# Tuning a nanobody against an Asp23/Gls24 family protein

The starting design is a 125-residue nanobody that sits against a mostly helical surface of its target, an Asp23/Gls24 family envelope stress response protein from Mycoplasmatota. All structures and binding changes here are computed predictions, unconfirmed by measurement.

Target: MNWINVSYNSNQTYIVQESALLNAIELVISSAKNVIKSSVPKLEIDPDHSNLNILIEIKLKNITKEHDPYSIVKDLTFDIEESVRALIDKKPKNVQVILLDIY

Starting design: DVQLVESGGGLVQPGGSLRLSCAASGFDKHIRYMGWFRQAPGKEREFIGAISLLIGRIYYADSEQGRFTISRDNSKNTLYLQMNSLRPEDTAVYYCAKGYSSYDGFRRAERYDYWGQGTLVTVSS

A model of the two together, with the target as the first chain:
């Protein structure tokens, strides 16, 4: 099990477990309109436990011509970044969203 | 059906303060943001700030100078806008809104799905 160290004053550290990050990211995905999670998000936590990269795979459903699929992906990316920032007090290094299908 | 009702507007002298309230009712599971906008006569609706309903983070307009504070009472499903050090240029109809987010979309009025009727704030001697 992996973790992130978060500093919350000059000489103390708060620990965020990988499972807490996964749960937060999955909540964002499950709450998103028109989005289906295709796999468990992959988290790559840095060796020094300071930050992470995130990879998610999704499909979009019920898309009409009035939807902008890339805006949906950008919304999702923003919400994931903000959800992670709420836990570790900084943006993740990278959020990659792989769009597998639109139907 | 989602409904929003703003209250707390009125006449105030320059330098004064007002607290606006937005009572929300109804349910839509995909609604992600709740925000404040204002519209001065002859102008487009201007973003003031918003709160993420999922994570509770508050975002303010880039032009905001620290005079306005957004807060939420989750037990009453009510959003507040505390306005301090009011100036005549703050005169506007203030609107509360709820919407689904898009990239930078919570800052844009056209991305909000539900709106209140507005409450007038007049800042004048």
């Amino acid at each position: 099990m992996n973790w992130i160290n978060v500093s919350y004053n000059s000489n103390q550290t708060y620990i965020v477990q990988e499972s807490a990050l996964l749960n937060a990211i999955e909540l964002v995905i499950s709450s998103a309109k028109n989005v289906i999670k295709s796999s468990v998000p992959k988290l790559e936590i840095d060796p020094d436990h300071s930050n992470l990269n995130i990879l998610i795979e999704i499909k979009l459903k019920n898309i009409t011509k009035e939807h902008d699929p890339y805006s949906i992906v950008k919304d999702l990316t923003f919400d994931i970044e903000e959800s992670v920032r709420a836990l570790i007090d900084k943006k993740p290094k990278n959020v990659q969203v792989i769009l597998l299908d639109i139907y | 059906d989602v409904q929003l009702v703003e209250s707390g507007g009125g006449l105030v002298q320059p330098g004064g303060s007002l607290r606006l309230s937005c009572a929300a009712s109804g349910f839509d599971k995909h609604i992600r943001y709740m925000g404040w906008f204002r519209q001065a006569p002859g102008k487009e609706r201007e973003f003031i700030g918003a709160i993420s309903l999922l994570i509770g983070r508050i975002y303010y307009a880039d032009s905001e100078q620290g005079r306005f504070t957004i807060s939420r009472d989750n037990s009453k499903n009510t959003l507040y806008l505390q306005m301090n050090s009011l100036r005549p240029e703050d005169t506007a109809v203030y609107y509360c809104a709820k919407g689904y987010s898009s990239y930078d979309g919570f800052r844009r009025a056209e991305r909000y799905d539900y709106w209140g009727q507005g409450t007038l704030v007049t800042v004048s001697s």

Numbering is sequential along each chain, not by an antibody scheme. In CDR1, binder H30 meets target S31 and K33, while R32 and Y33 engage target D79. In CDR2, L54 rests on target L27 and V28, and I55, R57 and Y59 surround target E82. In CDR3, Y103 meets target K74 and D75, and F106 lies against target F78. This design is the first running best, and each mutant is built on the running best of the moment.

## 1. S102Y

The predicted outcome of S102Y is a loss of affinity. Binder S102, in CDR3, only grazes target D75, and with tyrosine the binder cannot be placed reliably. The ring may be too bulky here. Serine stays.

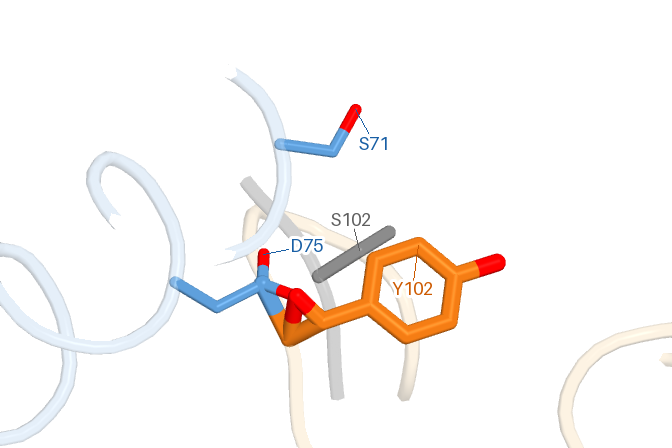
S102Y near target S71 and D75, with the old side chain gray, the new one orange and target residues blue. Throughout, dashed lines are the polar contacts of just the one model drawn; the description keeps to bonds found in a majority of the models.

## 2. S101A

S101A lowers predicted binding relative to the running best. Binder S101 also just brushes target D75, and the mutant has no dependable pose. The hydroxyl may matter, but so faint a contact hardly explains the loss. The mutation is dropped.

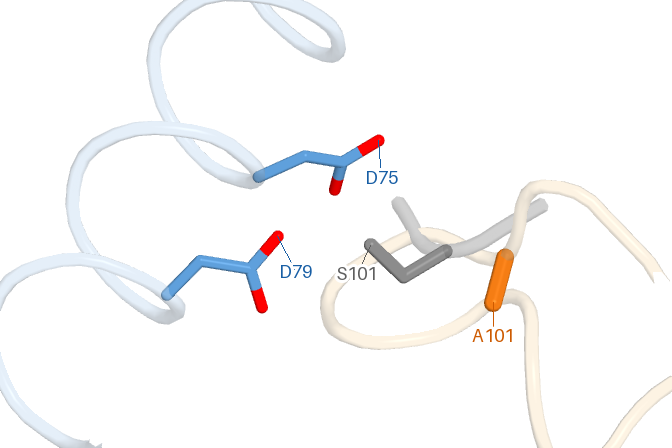
S101A with target D75 and D79.

## 3. H30Y+S101Y

With H30Y+S101Y, the complex is predicted to form more readily. Binder H30 hydrogen-bonds to the backbone of target S31 and touches K33, whereas Y30 gives up that bond and lies across S31, A32 and K33. Binder Y101 reaches target H67. Broader packing plausibly helps, though neither mutation can be credited alone. This mutant becomes the running best.

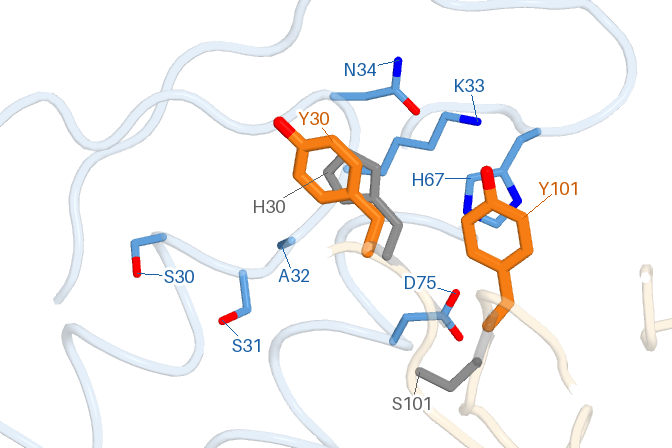
H30Y+S101Y with target S30 through N34, H67 and D75.

## 4. S102N

After S102N, the binder is expected to bind far more loosely. In the running best, binder S102 is well engaged: it touches target F78, hydrogen-bonds to D79 and bonds through its backbone to D75. Asparagine yields no trustworthy pose, suggesting that a polar side chain must also be small to fit. Serine stays.

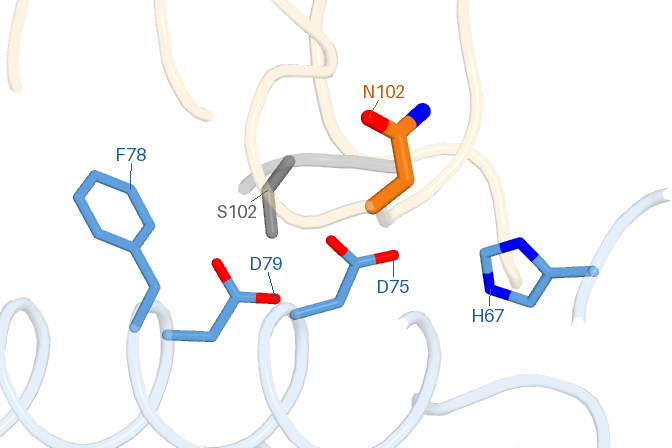
S102N laid onto the earlier design's pose, with target H67, D75, F78 and D79.

## 5. Y59N+Y101L

For Y59N+Y101L, the prediction is a large loss of affinity. Binder Y59 rests on target F78 and E82 and hydrogen-bonds to E82, while binder Y101 leans on target H67. With both rings gone, the binder's placement is uncertain. Either removal could be responsible, and neither is kept.

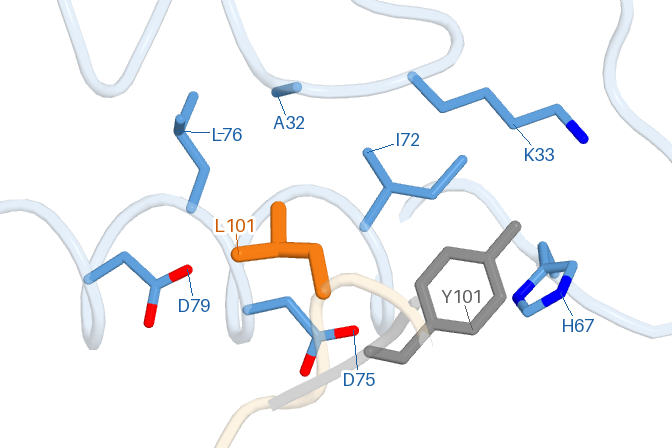
Y101L with target A32, K33, H67, I72, D75, L76 and D79.

## 6. R57L

R57L raises predicted binding above the running best. Binder R57 forms a salt bridge with target E82 but lies close to the positive target R85. Leucine instead nestles against target E82 and A86. Relief from repulsion, together with nonpolar packing, probably outweighs the lost salt bridge. L57 is carried forward.

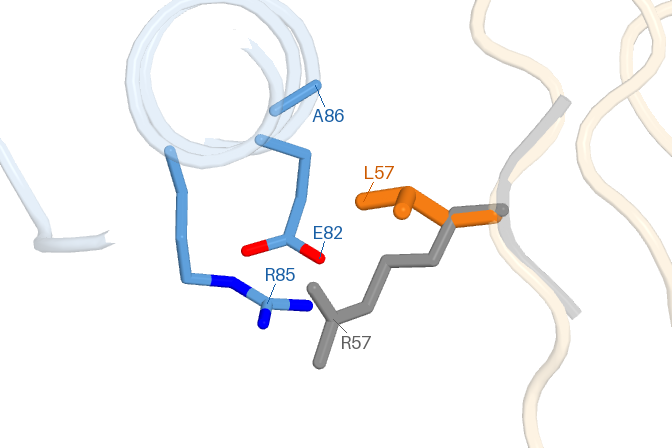
R57L with target E82, R85 and A86.

## 7. Y30H+S102G

With Y30H+S102G, the modelled complex forms less readily. Binder H30 regains its bond to the target S31 backbone but loses A32. Binder G102 only skims target D75, F78 and D79, without serine's hydrogen bond to D79. Elsewhere, binder L54 leaves target S31, and new contacts from binder Y100 and Y101 apparently fail to compensate. Either mutation may carry the cost, and the running best stands.

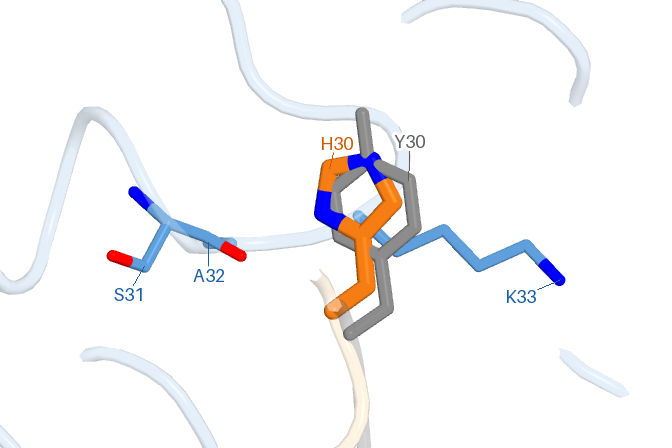
Y30H with target S31, A32 and K33.

## 8. L54I

After L54I, the binder is expected to bind about as before. Both isomers touch target L27, V28 and S31, so this largely nonpolar patch seems tolerant of either branching pattern. Binder R32 loses its contacts with target S31 at no evident cost. L54 stays.

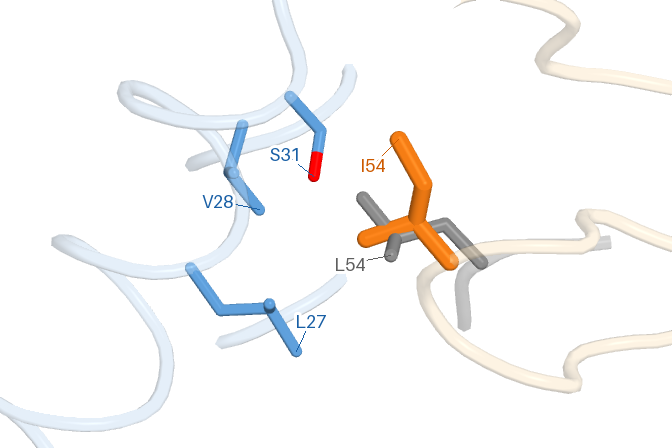
L54I with target L27, V28 and S31.

## 9. I55L+F106Y

The computed outcome of I55L+F106Y is a loss of affinity. Binder I55 lies against target D79, E82 and S83, while leucine reaches only the last two. Either ring at binder position 106 meets target F78. The missing D79 contact is a possible cause, but this pair cannot establish it. Both mutations are dropped.

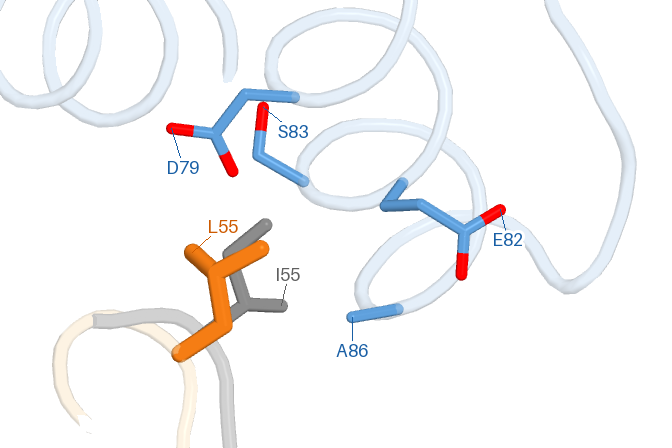
I55L with target D79, E82, S83 and A86.

## 10. R32K

R32K puts predicted binding above the running best. Binder R32, paired with target D79 in the starting design, by now touches target S31 and hydrogen-bonds to its backbone. Lysine forms a salt bridge with D79, while binder L54 loses its S31 contact. Charge pairing probably suits this position better than the backbone bond does. K32 is carried forward.

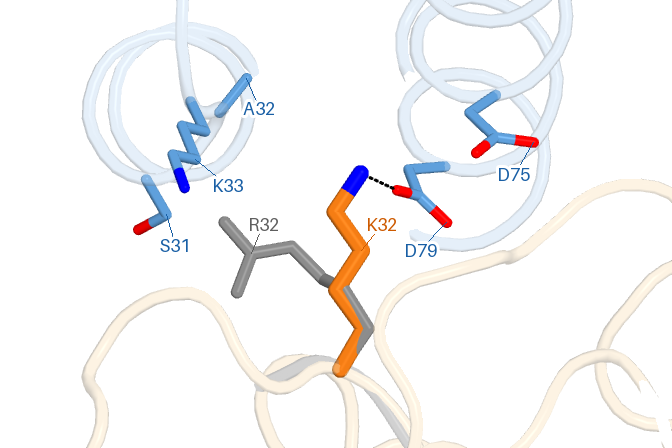
R32K with target S31, A32, K33, D75 and D79.

## 11. I55H+Y101K

With I55H+Y101K, the complex is predicted to form more readily. Binder H55 keeps target E82 and S83 but loses D79. Binder Y101 touches target H67 and bonds to the E66 backbone, whereas K101 hydrogen-bonds to target S71 and forms a salt bridge with D75. Binder L54 also shifts from target L27 and V28 to D79, and binder Y103 gains packing against target D75.

The new charge pair is an appealing explanation, but neither mutation is tested alone. Both enter the running best.

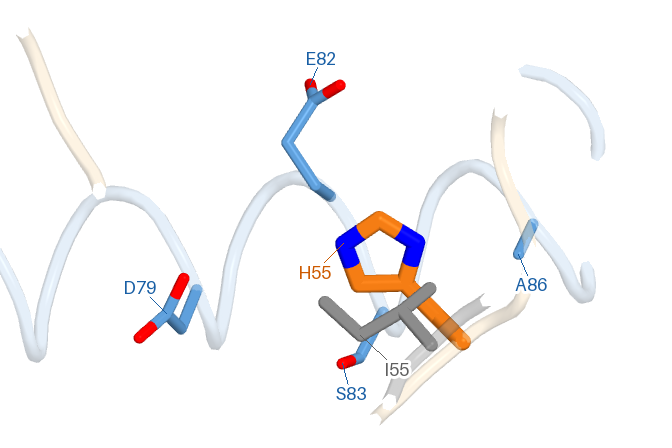
I55H with target D79, E82, S83 and A86.

## 12. H55K+S102D

After H55K+S102D, the binder is expected to bind far more loosely. Binder H55 rests on target E82 and S83, and binder S102 touches target D75 and bonds to D79. The mutant has no reliable pose. Aspartate beside two target aspartates would plausibly be repelled, though lysine may contribute too. Neither is kept.

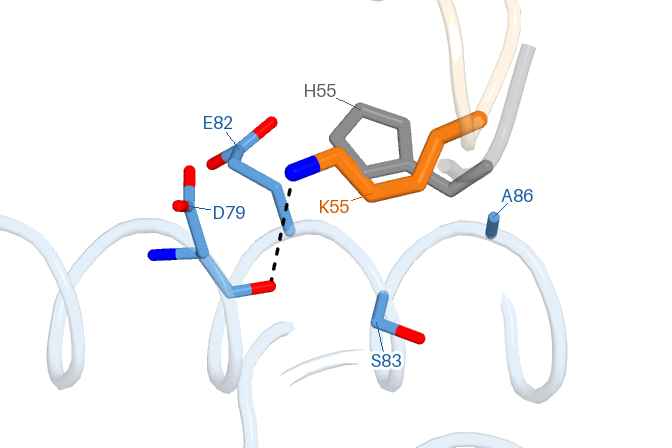
H55K with target D79, E82, S83 and A86.

## 13. F106Y

For F106Y, the prediction is essentially unchanged affinity. Either ring lies against target F78, and binder S102 gains contacts with target D75 and F78 without clear benefit. This hints that I55L caused the loss in mutant 9, although the surrounding sequence has since changed. F106 stays.

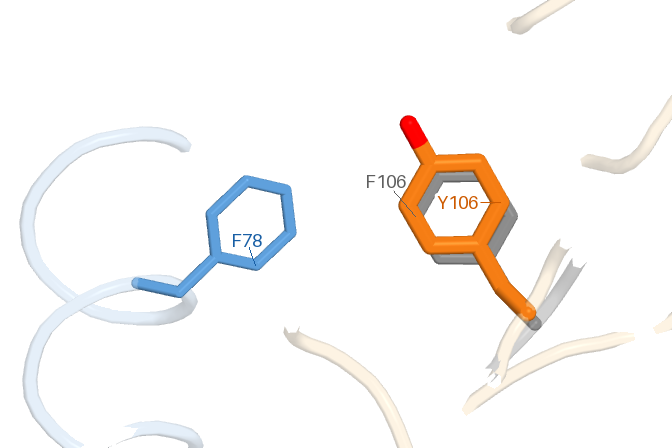
F106Y with target F78.

## 14. Y30E

Y30E takes predicted binding far below the running best. Binder Y30 covers target S31, A32 and K33, while glutamate touches only K33 and makes no salt bridge despite its opposite charge. This stretch seems to favor a broad ring over a negative charge. Y30 stays.

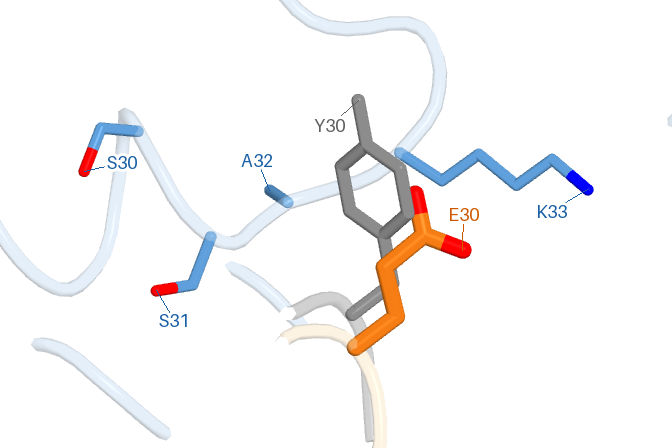
Y30E with target S30, S31, A32 and K33.

## 15. S102Y+Y103F

With S102Y+Y103F, the modelled complex forms much less readily. Binder Y102 lacks serine's bond to target D79 and scarcely reaches D75. Binder F103 keeps the contacts with target K74 and D75 but loses F78, and binder K101 loses its bond to target S71. Mutant 1 makes S102Y the likelier cause, without clearing Y103F. Both are dropped.

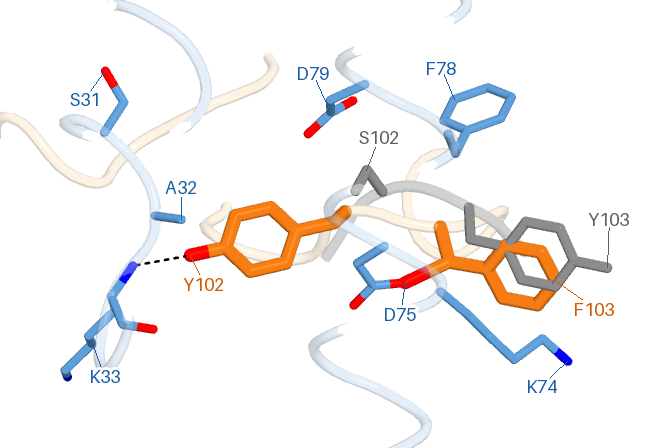
S102Y+Y103F with target S31, A32, K33, K74, D75, F78 and D79.

## 16. Y30H+Y112I

After Y30H+Y112I, the binder is expected to bind more loosely. Binder H30 again trades broad packing for a bond to the target S31 backbone. Binder position 112, in CDR3, makes no lasting target contact with either side chain. Binder K101 loses target S71 and D75, and binder Y103 loses target K74, although binder Y100 picks up target K33. These indirect losses may matter, but cannot be assigned to one mutation. The running best stands.

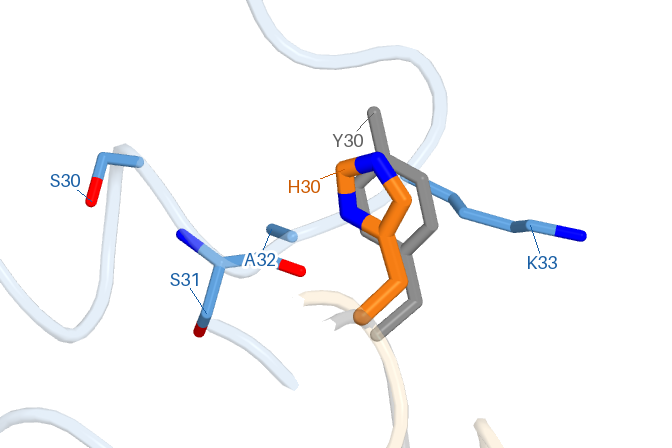
Y30H with target S30, S31, A32 and K33.

## What this target wants from a binder

The overall best is mutant 11, which carries H30Y+R32K+I55H+R57L+S101K relative to the start. Its predicted binding is far better than the starting design's, and its interface is modelled with confidence.

Final design: DVQLVESGGGLVQPGGSLRLSCAASGFDKYIKYMGWFRQAPGKEREFIGAISLLHGLIYYADSEQGRFTISRDNSKNTLYLQMNSLRPEDTAVYYCAKGYKSYDGFRRAERYDYWGQGTLVTVSS

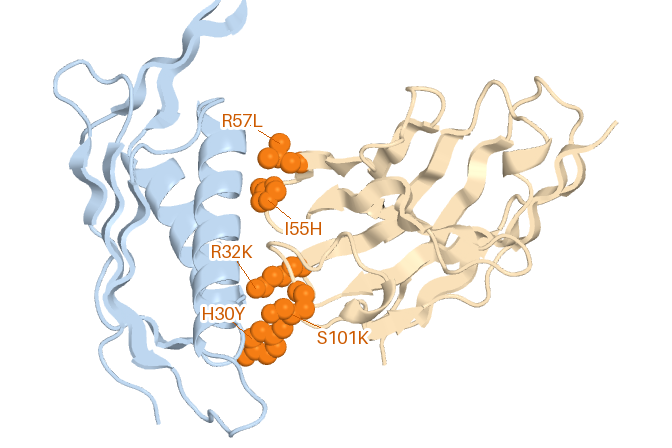
The final complex, with the target pale blue, the binder pale orange and side chains that differ from the start as orange spheres.

The predictions favor a binder that complements the target's acidic helix face. Lysines at binder positions 32 and 101 pair with target D79 and D75, respectively, though only K32 is tested alone. Binder position 102 favors a small hydrogen-bonding serine: every mutant replacing it, alone or in a pair, fares worse.

Around this polar center, the predictions favor packing. Binder Y30 spans target S31 through K33, while binder Y59, Y103 and F106 gather around target F78, with Y59 also bonding to target E82. Binder H55 and L57 lie against E82, and uncharged leucine suits position 57 better than arginine. Positions 54 and 106 tolerate the close substitutes tried, isoleucine and tyrosine.

On the binder, the predictions argue against bulk or negative charge at 102, glutamate at 30, alanine at 101, removing the rings at 59 and 101 together, and placing a positive charge beside target R85.